Researcher: How does a small protein grip a surface where an exposed strand edge runs between acidic side chains and small hydrophobic patches? That is the problem at this site on bacterial ribose 5-phosphate isomerase B.

The target sequence is: MSIVYIASDHAGFHLKDFLAEYLVGKGHEVHDLGPASDAGCDYPDSARLVTDALLQREDALGILICGTGIGMSMAANRVHGIRAALATCEFHARACRAHNNANILCLGERVTGQGLAADLADIFLSTPFEGGRHLRRVQKFD

The starting minibinder, 63 residues long, is: GPVTMSEINAKVDELLRLAAESEAPEKVEEIDTEAVKIRRTRRRKGGRISYLIRVNLKNYRPD

Structure prediction before any mutation:
């Protein structure tokens, strides 16, 4: 069980809604920070909500979804203390946790279908950071 | 007025405590504005309870 903050822009709304339901069904505590509909909203605003929440909860992880995931990654990574990773495959989801201590998974609804997105989220949330030499490297840019 | 993440988290923590103590979590969700909704989810009979917290913000500001 993990504490998860999830948000999207309008282009990622349906995948966000699906993942929120999927993850609570898997036993996670899920905080859906919006939007409540697929009406237009801007991805930097949604990224701000999740990054602000994570900065107050070291034991939580985040998921940010837009059309491609790229904008979410760029916006979230402007925030000190945030390590957001765009993942398009299982190895990205695992390695970003294990090697890079990512605290946000970024996905694109136009890139990743629901089935793969669920697998990526499961891997991301269940993979611990390995520390050791990886911690030394992450600290160079933190 | 505008709402900060600290205020949101404090409200959500309060509602989660009340939901954990109550047989009727919908009553707890309806105490506040419609900005925060909490739903209890049981994976299966006798299984672990988890929560879906939905936050609908209209006027957010950073702390």

Modeller: Every structure here is predicted, and every verdict on binding is inferred from those structures, with nothing measured. The binder's third strand pairs with the backbone of target V30 and D32. Its first helix and final loop meet the target helix carrying L49, D52, A53 and Q56. Each trial mutates the best design so far, called the parent.

Researcher: The first trial makes R to K at position 39 and L to R at position 57. What is given up?

Modeller: Binder R39 forms a salt bridge with target E21, and L57 rests on target L49. The pair is computed to be neutral, so the parent stays. K39 only grazes E21, while the new arginine keeps L49 and hydrogen-bonds to target S46 and the backbone of L33 and G34. Gain and loss may cancel.

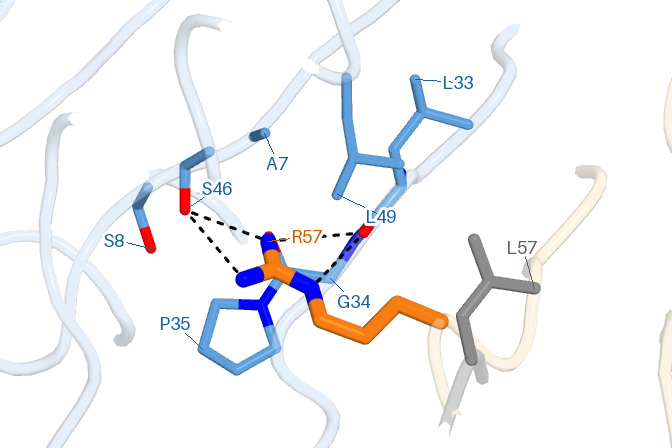
L to R at position 57, old side chain gray and new orange, with target L33, G34, S46 and L49 in blue. Each close-up shows one of several predicted models, with close polar atoms joined by dashes; the discussion ignores those that don't recur across predictions.

Researcher: What about S to N at position 50 with Y to R at position 60?

Modeller: Binder S50 hydrogen-bonds to the backbone of target V24; Y60 lies against target L49 and hydrogen-bonds to D52. The result is computed to be strongly unfavorable. No reliable binding arrangement emerges, so neither mutation can be singled out.

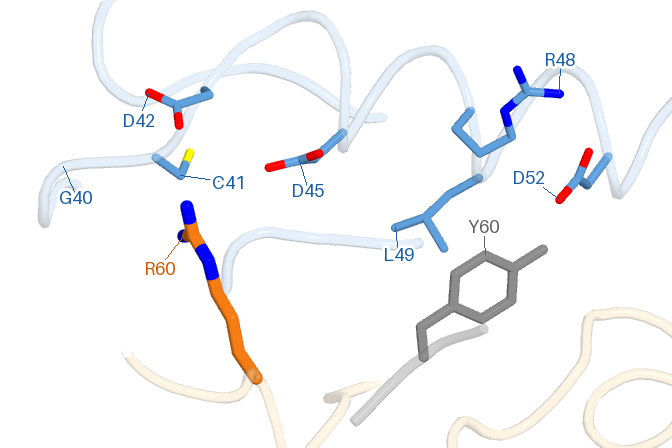
Y to R at position 60, overlaid on the parent's pose, near target R48, L49 and D52.

Researcher: Next come R to P at position 39, I to V at position 53 and R to H at position 54.

Modeller: Binder R39 pairs with target E21, I53 with the backbone of target V30 and D32, and R54 with the acidic D17, E21 and D32. Replacing them is computed to be very unfavorable. The binder shifts, V53 loses the V30 pairing, H54 touches target A36, and P39 makes no lasting contact. Lost positive charge and a proline, which lacks the backbone NH used in sheets, are both plausible causes.

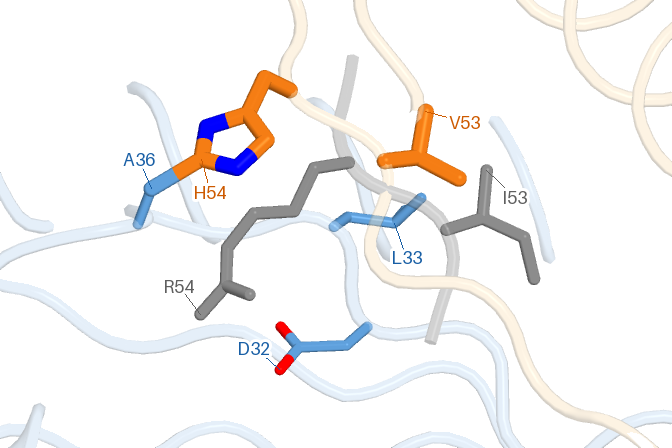
I to V at position 53 and R to H at position 54, with the parent overlaid on the new pose, near target D32, L33 and A36.

Researcher: And M to F at position 5 with P to S at position 25?

Modeller: Binder M5 nestles among target L49, D52, A53 and Q56; P25, in a loop, has no regular partner. This too is computed to be strongly unfavorable. F5 touches target L33 and A53, and S25 stays free. The ring may fit differently, or the loop may loosen without proline.

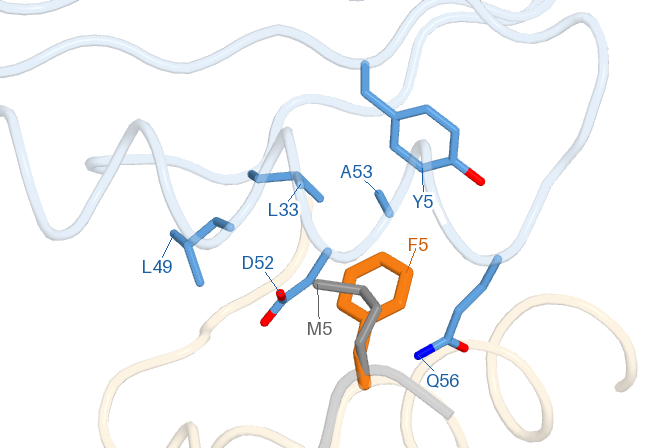
M to F at position 5, near target L33, L49, D52, A53 and Q56.

Researcher: Suppose M to F at position 5 comes instead with R to K at position 48 and I to Y at position 53.

Modeller: Binder M5 sits on the target helix, R48 grazes target M1, and I53 leans on target H31. The combination is computed to be about neutral and is not kept. F5 now reaches target Y5, L33, D52, A53 and Q56. Binder Y53 preserves the strand pairing and touches target E29, while K48 is unengaged. Phenylalanine thus seems tolerable in some company.

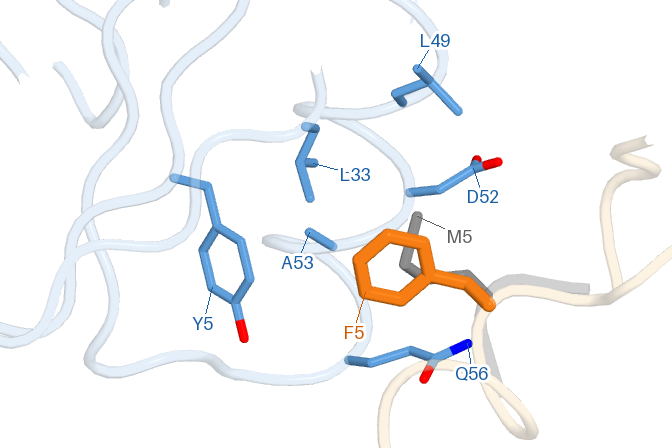
M to F at position 5, near target Y5, L33, D52, A53 and Q56.

Researcher: How about N to Y at position 9 and P to Y at position 62?

Modeller: Binder N9 hydrogen-bonds to target Q56, and P62 skims target R48 and D52. The change is computed to be unfavorable. Y9 turns to target Y5 and H31, hydrogen-bonding to the latter, and Y62 settles on target R48 and D52. The new packing may not repay the lost Q56 bond.

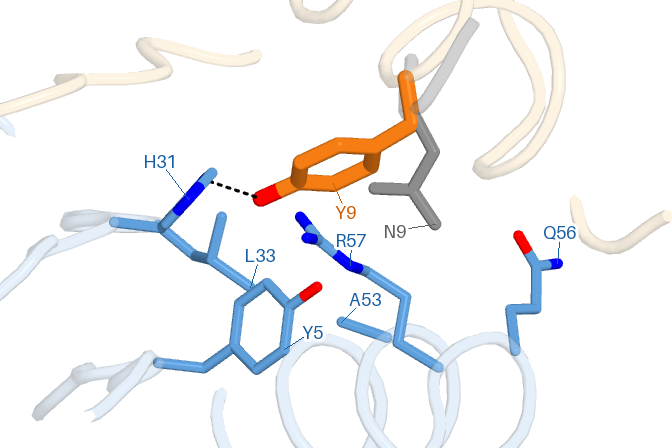
N to Y at position 9, near target Y5, H31 and Q56.

Researcher: Then I to H at position 53 with D to M at position 63?

Modeller: Binder I53 pairs with the target strand beside H31, and D63 hydrogen-bonds to target Q56. This trial is computed to be unfavorable. H53 keeps the same contacts, but M63 bonds through its backbone to target D52, and Q56 loses its hydrogen bonds from binder positions 63 and 6. That thinner polar network may be the cost.

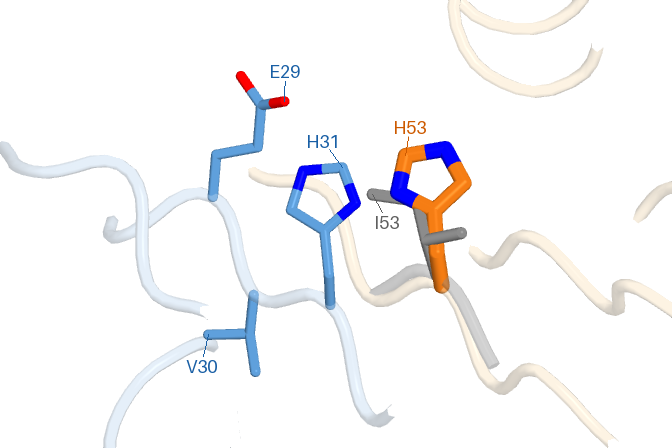
I to H at position 53, beside target E29, V30 and H31.

Researcher: What happens with M to F at position 5 and Y to F at position 51?

Modeller: Binder M5 covers the patch around target A53, and Y51 pairs with the backbone of target V30. Together the mutations are computed to be highly unfavorable. The binder cannot be placed with confidence, so contacts offer no explanation.

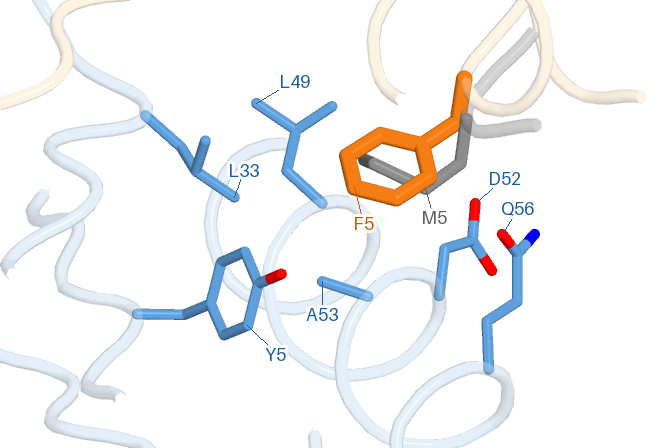
M to F at position 5, with target Y5, L33, L49, D52, A53 and Q56.

Researcher: And M to Y at position 5 with P to R at position 62?

Modeller: Binder M5 spans target L49 to Q56, while P62 lightly meets target R48 and D52. The effect is computed to be very unfavorable. The tyrosine trades target L49 and D52 for Y5 and L33. R62 forms a salt bridge with D52 but approaches target R48, so repulsion and altered packing could both contribute.

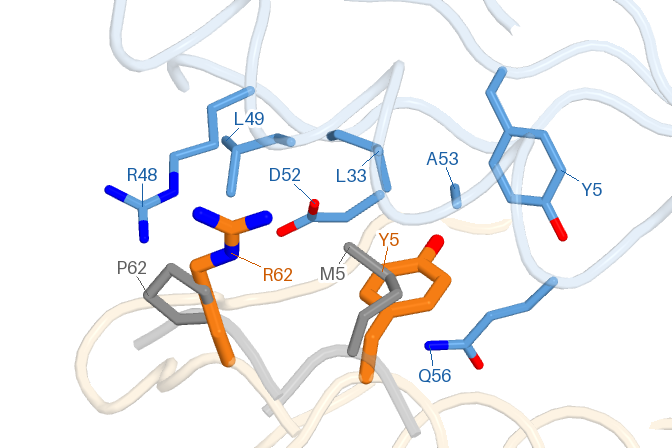
M to Y at position 5 and P to R at position 62, near target Y5, L33, R48 and D52.

Researcher: Take M to L at position 5 and T to N at position 41.

Modeller: Binder M5 reaches target L49, and T41 just brushes target V24. This pair is computed to be unfavorable. N41 gains a hydrogen bond to the V24 backbone, but L5 misses L49, and binder S6 loses target Q56. A branched side chain may lack methionine's reach.

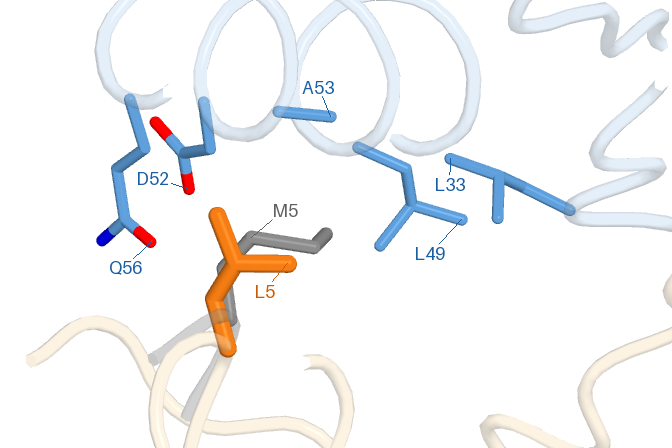
M to L at position 5, near target L49, D52, A53 and Q56.

Researcher: What of Y to L at position 51 and V to I at position 55?

Modeller: Binder Y51 and V55 pair with the backbone of target V30 and D32 respectively, and V55 touches target L33. Changing both is computed to be strongly unfavorable. The pairing survives and L51 touches target E29, though contacts with target K26 and G27 fade. The contacts hardly explain so large an effect; the original side chains may support the binder's sheet.

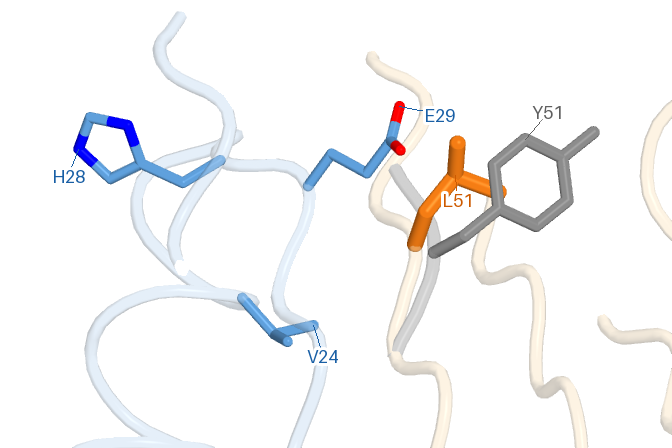
Y to L at position 51, near target V24, H28 and E29.

Researcher: Now R to Y at position 54 with Y to R at position 60.

Modeller: Binder R54 bridges target D17, E21 and D32, and Y60 engages target L49 and D52. The exchange is computed to be highly unfavorable, with no dependable placement. Removing a positive charge from an acidic cluster is a plausible cause, but R60 also appeared in an earlier unplaceable variant.

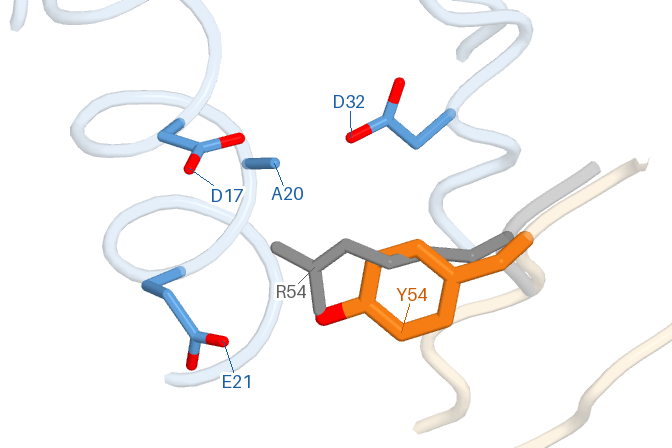
R to Y at position 54, near target D17, E21 and D32.

Researcher: How do M to I at position 5 and D to F at position 63 fare?

Modeller: Binder M5 lies along the target helix, and D63 bonds to its Q56. The outcome is computed to be very unfavorable. I5 retains only target D52 and A53, F63 finds no stable partner, and binder S6 lets go of Q56. The hold on that helix probably weakens.

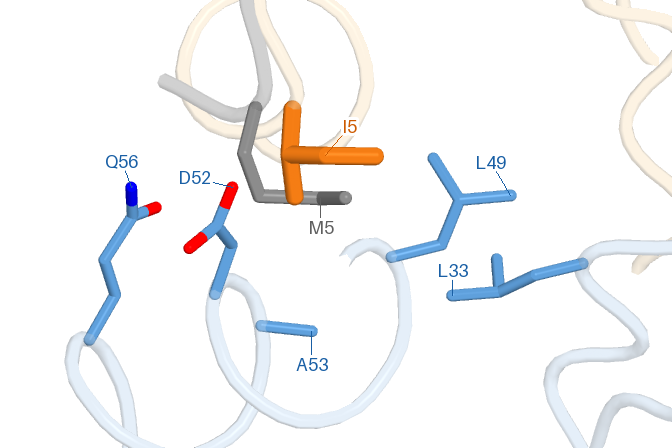
M to I at position 5, near target L49, D52, A53 and Q56.

Researcher: What about N to M at position 9 and S to V at position 50?

Modeller: Binder N9 hydrogen-bonds to target Q56, and S50 to the backbone of target V24. This pair is computed to be favorable and becomes the parent. M9 lies against target A53, Q56 and R57, and V50 against target V24 and G27. Binder R43 takes over the salt bridge to target E21 from R39. Nonpolar packing may make up for the lost hydrogen bonds.

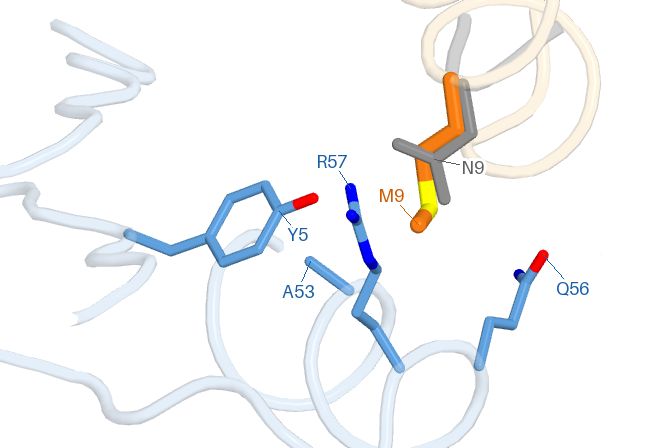
N to M at position 9, near target A53, Q56 and R57.

Researcher: On that parent, consider E to D at position 23 and R to V at position 61.

Modeller: Both are binder loop residues without lasting target contact. The change is computed to be favorable and is carried forward. Neither new residue engages the target, so the contacts leave this unexplained; an effect on loop shape is possible.

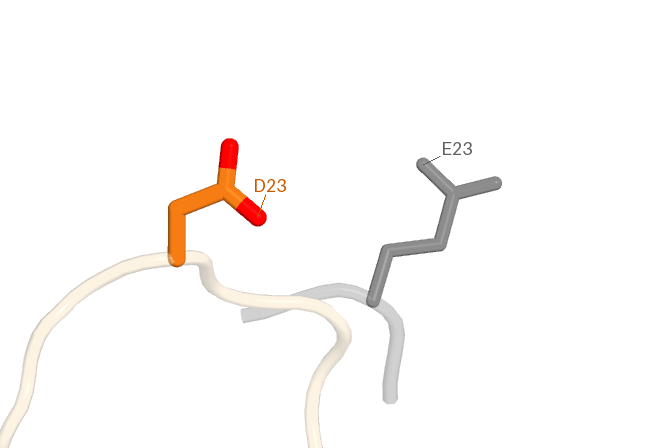
E to D at position 23, with the parent overlaid on the new pose and no target residue near enough to draw.

Researcher: Next are M to N at position 9, R to L at position 40 and V to S at position 50.

Modeller: In this parent, M9 touches target Q56 and R57, V50 touches target V24 and G27, and R40 has no consistent partner. The set is computed to be favorable, giving a new parent. N9 and S50 recover their hydrogen bonds, and binder R48 bonds to the backbone of target K26. L40 stays off the target. It may steady the second strand, but it is never tested alone.

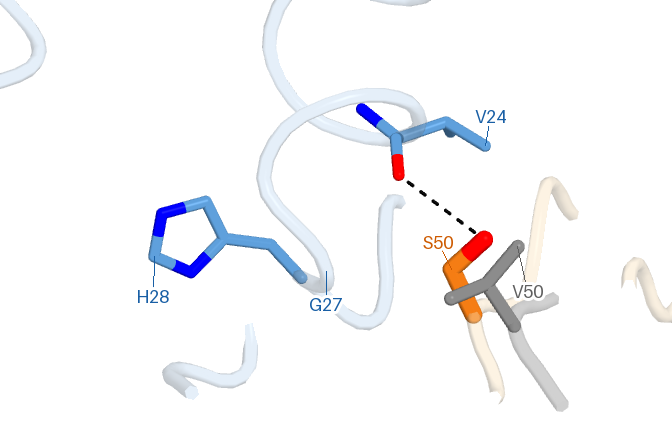
V to S at position 50, near target V24, G27 and H28.

Researcher: And R to L at position 48, L to E at position 52 and Y to K at position 60?

Modeller: Binder R48 bonds to the backbone of target K26, L52 covers target V24 and V30, and Y60 holds target L49 and D52. These mutations are computed to be strongly unfavorable. L48 touches only target G27, E52 only V24, and K60 disengages. A carboxylate on a hydrophobic patch and the lost hydrogen bonds could each be costly.

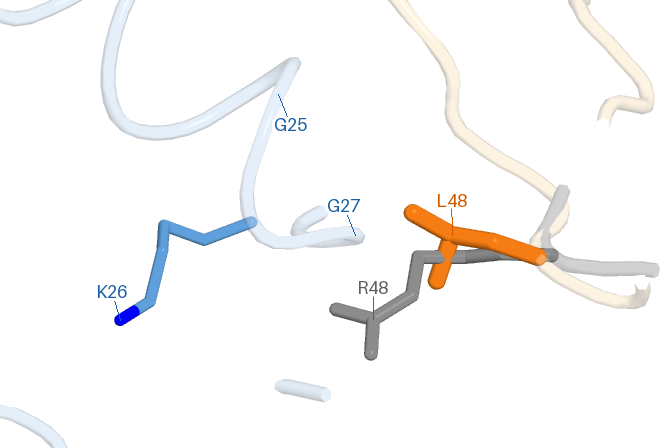
R to L at position 48, near target G25, K26 and G27.

Researcher: Which design is best overall?

Modeller: The parent from the sixteenth trial: GPVTMSEINAKVDELLRLAAESDAPEKVEEIDTEAVKIRLTRRRKGGRISYLIRVNLKNYVPD

It is computed to be far more favorable than the start, with a confidently predicted interface. It retains E to D at position 23, R to L at position 40 and R to V at position 61. None of these residues steadily touches the target, so the benefit is presumably indirect.

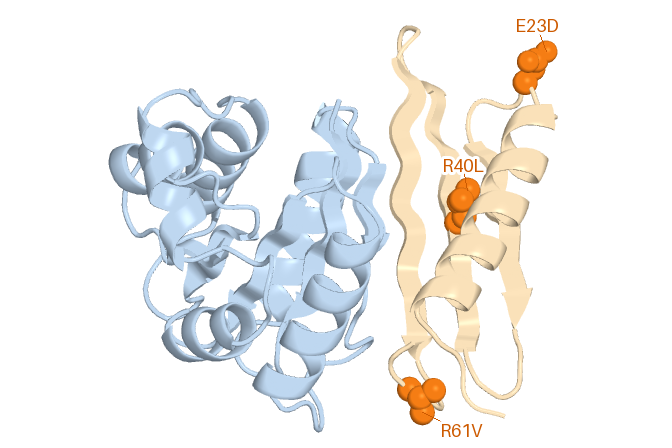
The final complex, target pale blue and binder pale orange, with side chains that differ from the start as orange spheres.

Researcher: So what does this target want from a binder?

Modeller: The predictions favor a strand whose positions 51, 53 and 55 pair with the backbone of target V30 and D32, keeping tyrosine at 51 and valine at 55. Hydrophobic L52 covers target V24 and V30, R54 faces the acidic cluster, and R43 adds a salt bridge to target E21. Against the target helix, they favor flexible, nonpolar M5, aromatic Y60, and polar S6, N9 and D63 around target Q56, although methionine at 9 with valine at 50 also does well.

They generally disfavor variants with branched or aromatic residues at binder position 5, charge at 52 or 60, no arginine at 54, or a hydrophobic residue at 63. Those warnings all come from combined mutations, so none is isolated. The predictions also favor exploring positions outside the interface while keeping its contacts intact.